The target is a PIN domain nuclease from Cohaesibacter, a component of a toxin-antitoxin system.

Target sequence: MKRLLLDTHTFIWALTDDPELGTFARSLLVDAGNEIYVSAASVWEAGIKSALGKWSVPLDLEEAIDAFGAKPLPISPYHAKMAANLPLHHMDPFDRMIIAQAQTEGLTIVSCDRQFSDYPVALINAKDVPSS

Starting minibinder: SEERRRELLEKAREAIAEFRRKVEEEGVEDEELKRLAAELAEELSKDEPDNDRVLEILKRMQRIARKYGDKKGAISALHEVGFAAIQYLRAQR

Backbone model:
Amino acid sequence: MKRLLLDTHTFIWALTDDPELGTFARSLLVDAGNEIYVSAASVWEAGIKSALGKWSVPLDLEEAIDAFGAKPLPISPYHAKMAANLPLHHMDPFDRMIIAQAQTEGLTIVSCDRQFSDYPVALINAKDVPSS
Amino acid sequence: SEERRRELLEKAREAIAEFRRKVEEEGVEDEELKRLAAELAEELSKDEPDNDRVLEILKRMQRIARKYGDKKGAISALHEVGFAAIQYLRAQR
Repeated sequence: MKRLLLDTHTFIWALTDDPELGTFARSLLVDAGNEIYVSAASVWEAGIKSALGKWSVPLDLEEAIDAFGAKPLPISPYHAKMAANLPLHHMDPFDRMIIAQAQTEGLTIVSCDRQFSDYPVALINAKDVPSS
Repeated sequence: SEERRRELLEKAREAIAEFRRKVEEEGVEDEELKRLAAELAEELSKDEPDNDRVLEILKRMQRIARKYGDKKGAISALHEVGFAAIQYLRAQR
């Protein structure tokens, strides 16, 4: 069993059947033995990117999380405190929140961004395919 | 594209059929869940399914299915339904 936290790109790739999402990562998302979380930070980031014209994302991401069978992960003051106190390897506030929530909640991040490996978090590459 | 949308719709139809089979195989006795599954299958069989209706049915099914966490086959099949149907709803028209 895995408890997975999708970063924003991974969530969007799943919603749009994007071929960038690797078949191993996809298999983890549909496996009933795993819990899938999507952070409020990802809803926020996607909304900003859509407003800037950078992404075309569904307007109703909260409902998509439910219908997908994932769990929404709200941001707490404690998550914000932990994110603020992370070592300054990366300054992206959305990434810092994902890291803080993963550490606090004991989640494995699913992302193609290797920069997460600069922190002590469990990471699965969203582009992974199964090894034979 | 319209070809991609049709492919995703067919995947969603196959996924809901598989979910209904798993519900029977694993002895899920929830009549509301079975009714919703039949409603979703019927809606997805239309040439142009109503997006809001599909989304609403899926959300209700996922909420009910939480009571059946030990029915791993049915739950995995429902996740496949969610995956395929959401992808269909988000595909370009």

Every structure here is computed, and every verdict on binding is a prediction drawn from a modelled interface rather than a measurement.

We begin with K59Q. The binder's K59, on helix 3, forms a salt bridge with target E63 and lies against D66 and A67. Compared with the starting design, the change produces much looser predicted binding. The variant cannot be placed reliably on the target. Glutamine probably gives up a useful positive charge beside two acidic residues.

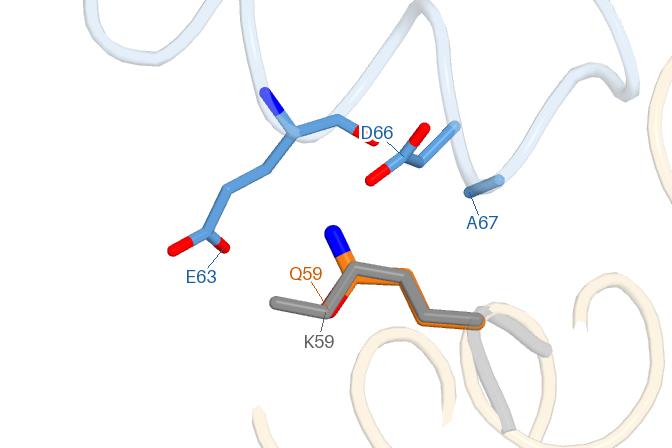
K59Q laid onto the earlier design's pose near target E63, D66 and A67, with the old side chain gray, the new one orange and target residues blue. These views use one predicted model apiece and draw its polar contacts as dashes; the discussion ignores those that don't recur across predictions.

I86W replaces an isoleucine on binder helix 4 that touches target L15 and A67. It makes for a worse predicted binder. No dependable arrangement emerges, perhaps because tryptophan is too bulky for this hydrophobic spot.

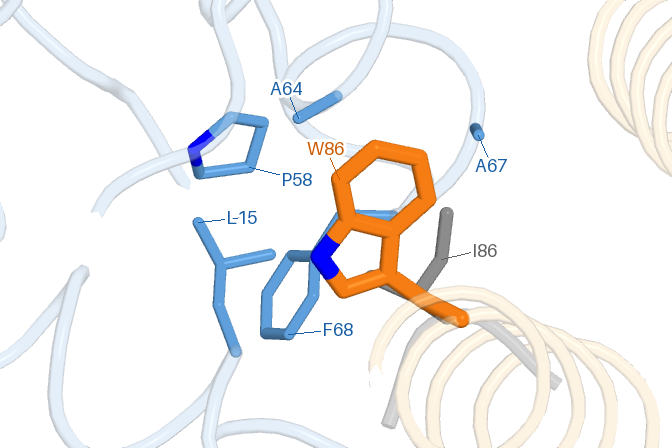
I86W with target L15, P58, A64, A67 and F68.

L58W alters a leucine on binder helix 3 that rests on target A67. The variant's computed affinity is far lower than that of the starting design. Its contacts are uncertain, but a large ring could hold the binder and target helices apart.

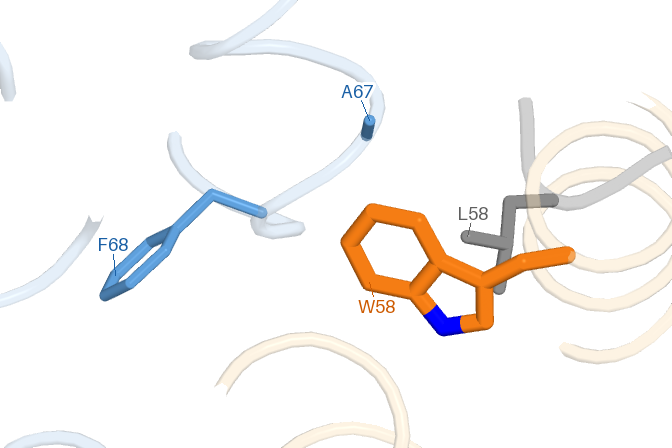
L58W with target A67 and F68.

E80M replaces a glutamate on binder helix 4 that forms a salt bridge with target R26 and touches V30. The change produces much looser modelled binding, with no trustworthy placement. Methionine cannot pair with arginine's charge, which is the likely cost.

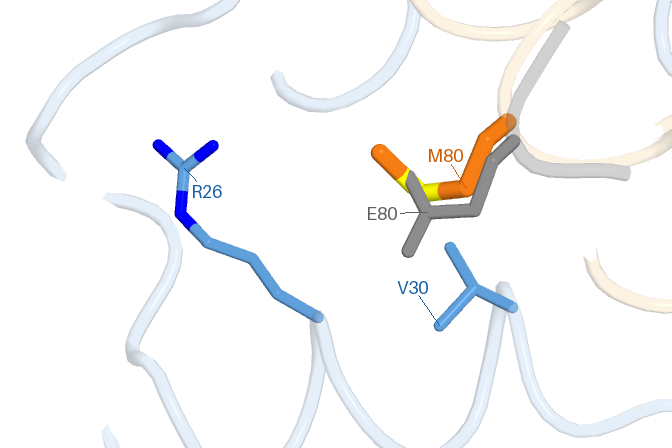
E80M with target R26 and V30.

In F83T, the binder exchanges a helix 4 ring that spans target A14, R26, L29, V30 and F68. This makes for a far worse predicted binder. The bound geometry is unresolved; threonine may be too short and polar for this largely hydrophobic patch.

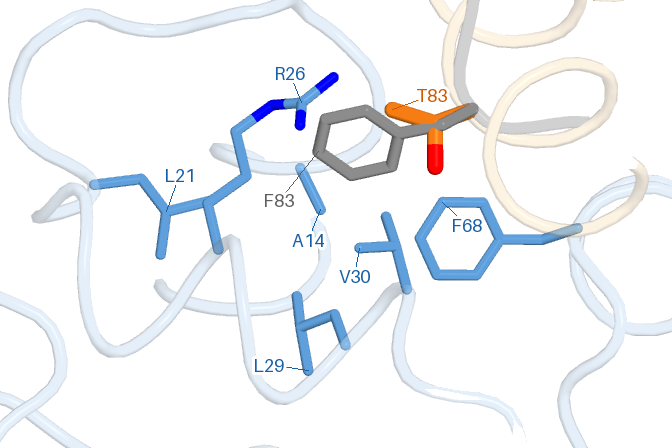
F83T laid onto the earlier pose, with target A14, L21, R26, L29, V30 and F68.

K72W changes a lysine on binder helix 4 that only grazes target A32. Expected affinity is far lower, and the variant finds no convincing position. So slight an original contact does not explain so large a loss.

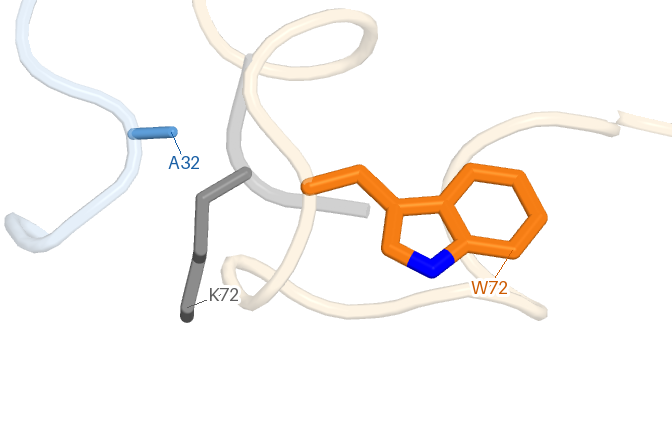
K72W laid onto the earlier pose, with target A32.

E80D shortens the binder's acidic partner for target R26, next to V30. It produces much looser predicted binding, again without a reliable complex. Since aspartate keeps the charge, reach may matter too, as may aspartate's poorer fit in helices.

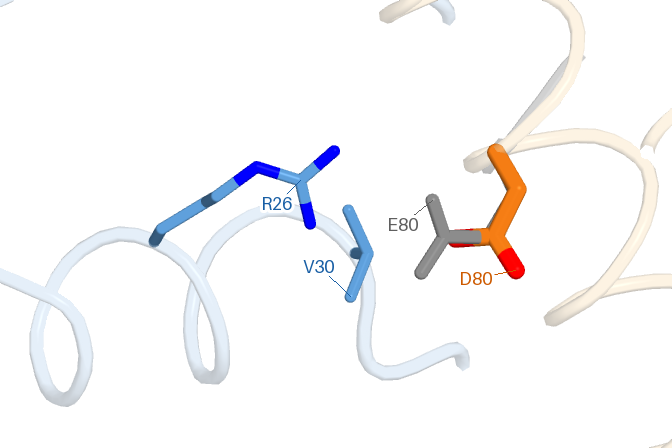
E80D laid onto the earlier pose, with target R26 and V30.

Q87K replaces a glutamine on binder helix 4 that hydrogen bonds to the backbone of target A14 and touches D17. It makes for a worse modelled binder. The new contacts are unclear, but any attraction to D17 apparently fails to make up for the amide's hydrogen bond.

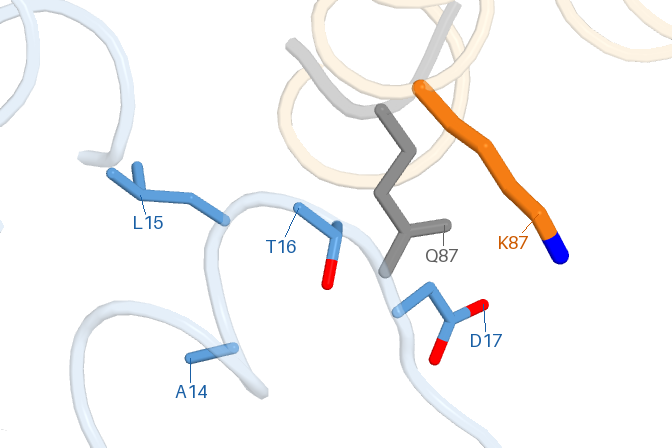
Q87K with target A14, L15, T16 and D17.

H79R, still on the starting design, changes a helix 4 histidine that leans on target V30. The variant's predicted affinity is far higher, and it becomes the best design so far. Arginine keeps the V30 contact and hydrogen bonds to the backbone of target L29, D31 and N34, although binder R4 loses its bond to the backbone of target T16. The gain plausibly comes from a long side chain whose tip can donate to several carbonyls at once.

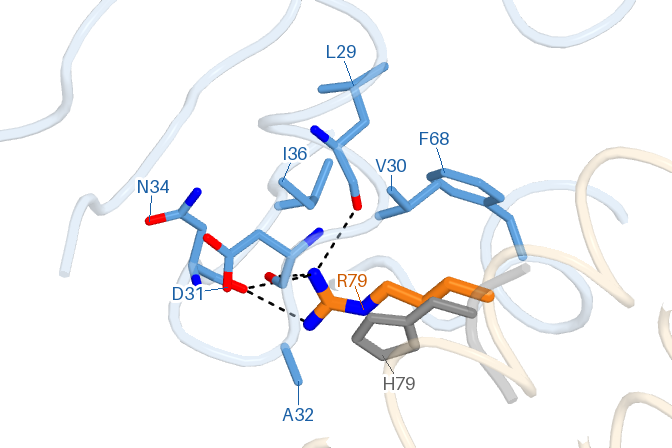
H79R with target L29, V30, D31, A32, N34, I36 and F68.

With H79R carried forward, S76G removes a helix 4 serine that hydrogen bonds to the backbone of target V30 and A32. Compared with the best design so far, it produces much looser computed binding. Glycine merely brushes those residues, and the salt bridge from binder E80 to target R26 disappears. Lost bonds and a more flexible helix could both contribute.

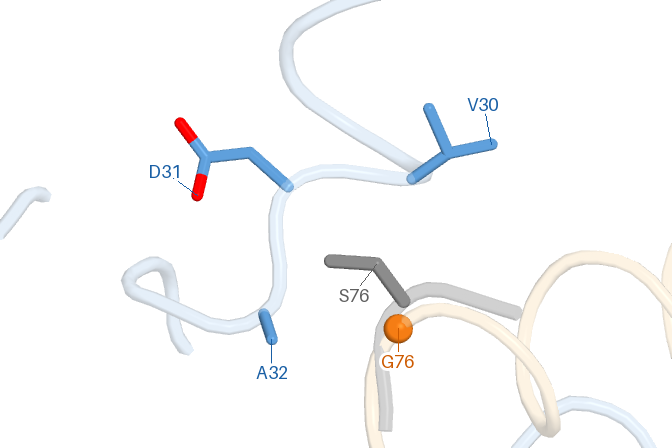
S76G with target V30, D31 and A32.

E80Y puts an aromatic ring in place of the binder glutamate that pairs with target R26 and touches V30. It makes for a worse predicted binder than H79R alone. Tyrosine still meets V30, but the salt bridge is gone. Binder Q62 also loses its bond to the backbone of target F68, and binder F83 its contact with R26. Like methionine and aspartate, tyrosine suggests that this site needs both glutamate's charge and its length.

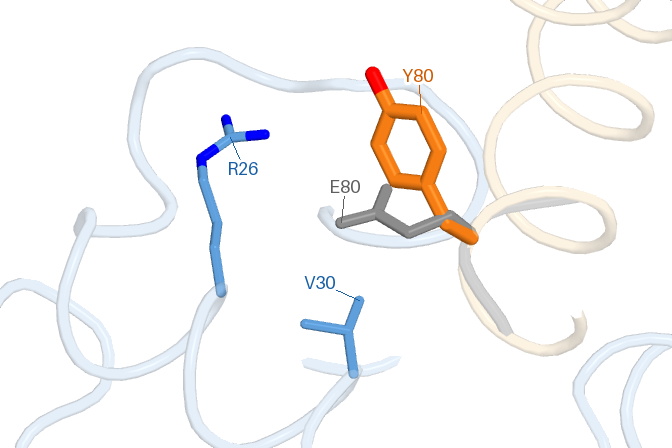
E80Y with target R26 and V30.

I86L moves the branch in a binder side chain that now contacts target L15, A67 and F68. Modelled affinity is higher, so H79R/I86L becomes the best design so far. Leucine holds those contacts and adds target A64. It seems to improve the fit without the bulk that tryptophan brings, and it also suits helices well.

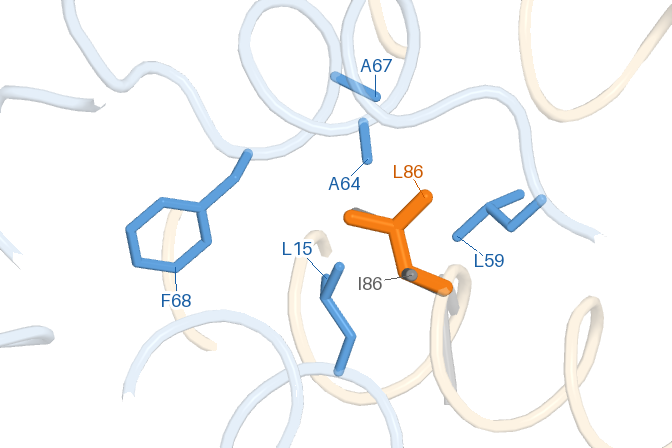
I86L with target L15, L59, A64, A67 and F68.

F83L replaces the binder ring lying across target A14, R26, L29, V30 and F68. Compared with H79R/I86L, it produces tighter predicted binding and is kept. Leucine touches just A14 and F68, so the contacts alone do not explain the gain. Unlike threonine it is fully hydrophobic, and it may sit more comfortably than phenylalanine beside binder R79.

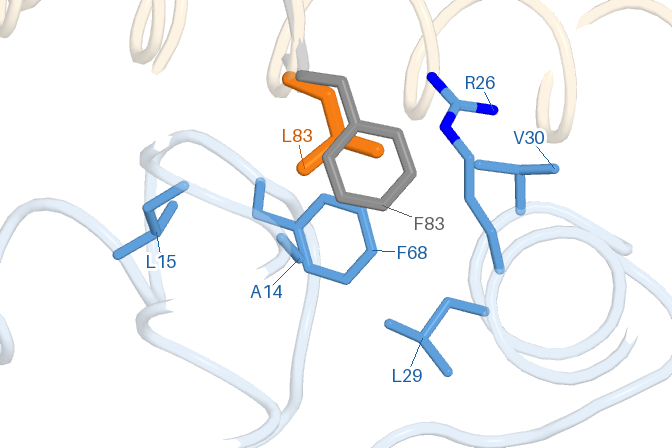
F83L with target A14, L15, R26, L29, V30 and F68.

R90H, made on H79R/F83L/I86L, changes a helix 4 arginine that lies against target T16, P58 and L59. It makes for an essentially unchanged binder in the prediction and is not adopted. Histidine touches the same residues, suggesting that this contact does not depend on arginine's charge.

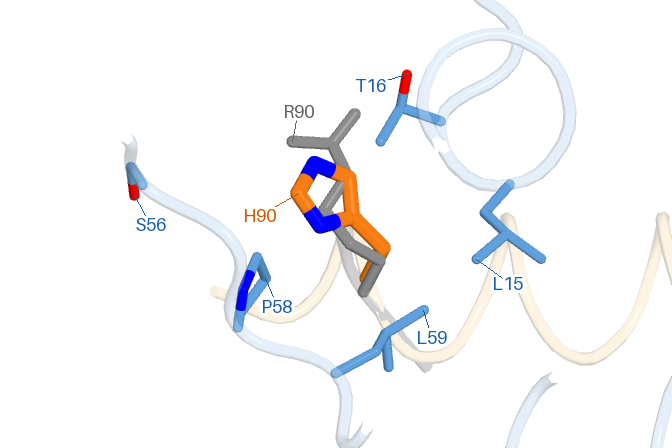
R90H with target L15, T16, S56, P58 and L59.

R93Q alters the binder's C-terminal residue, which has no lasting contact with the target. Computed affinity is about the same, so arginine stays. Glutamine reaches target P58, but a contact from the loose end of a chain probably adds little.

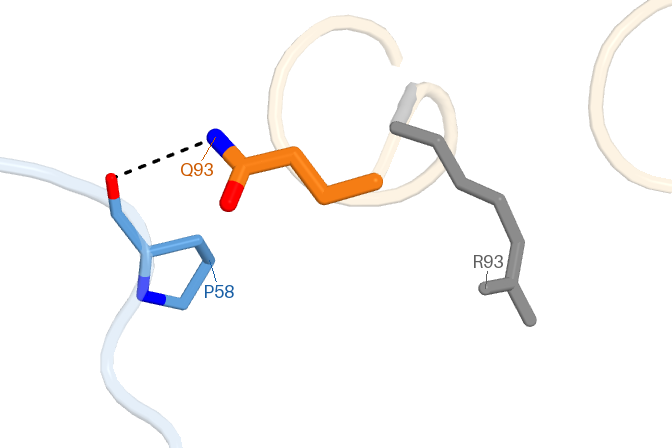
R93Q with target P58.

R79E reverses the charge of the binder residue that bonds to the backbone of target L29, D31 and N34 and touches V30 and F68. It produces much looser predicted binding, with no credible bound arrangement. Glutamate cannot donate those hydrogen bonds and may be repelled by target D31.

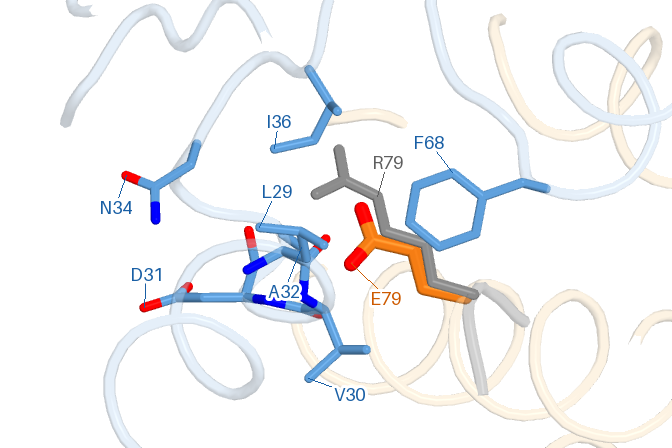
R79E laid onto the earlier pose, with target L29, V30, D31, A32, N34, I36 and F68.

R4H changes an arginine on binder helix 1 that now only skims target T16 and D17. It makes for a predicted binder of about equal strength and is not kept. Histidine makes no persistent contact, consistent with a peripheral position.

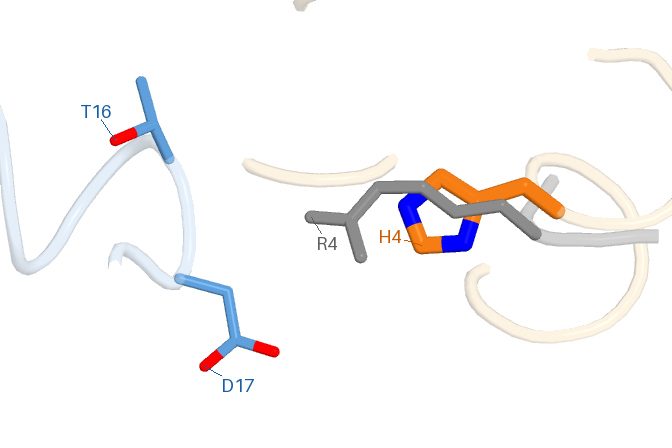
R4H with target T16 and D17.

The best design overall is H79R/F83L/I86L, which has a confidently modelled interface and is predicted to bind far better than the start.

Final sequence: SEERRRELLEKAREAIAEFRRKVEEEGVEDEELKRLAAELAEELSKDEPDNDRVLEILKRMQRIARKYGDKKGAISALREVGLAALQYLRAQR

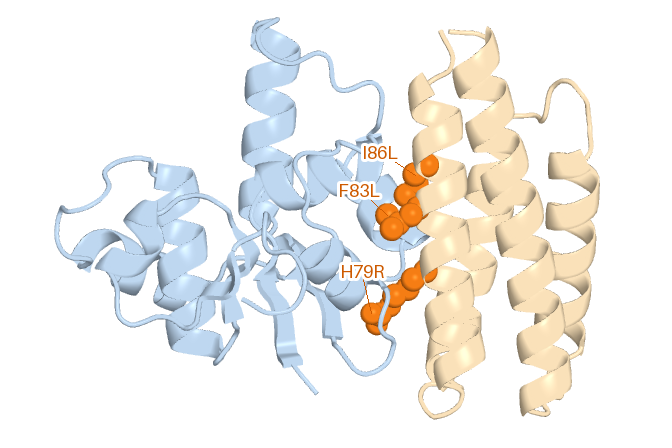
The final complex, with the target pale blue, the binder pale orange and the side chains changed by H79R/F83L/I86L as orange spheres.

The predictions favor a binder that meets this target mainly through helix 4, supported by helix 3. On helix 4, they favor hydrogen bond donors aimed at the target's backbone: arginine at 79 for target L29, D31 and N34, serine at 76 for V30 and A32, and glutamine at 87 for A14. Binder positions 83 and 86 do best with leucine, a medium-sized hydrophobic side chain, against the patch around target A14, L15 and F68. Charge pairs complete the interface, with binder E80 facing target R26 and binder K59 facing target E63.

Binder positions 4, 90 and 93 tolerate the changes tried. The predictions argue against tryptophan at 58, 72 or 86, a small polar residue at 83, glycine at 76, lysine at 87, a negative charge at 79, and changes that disturb either of those charge pairs.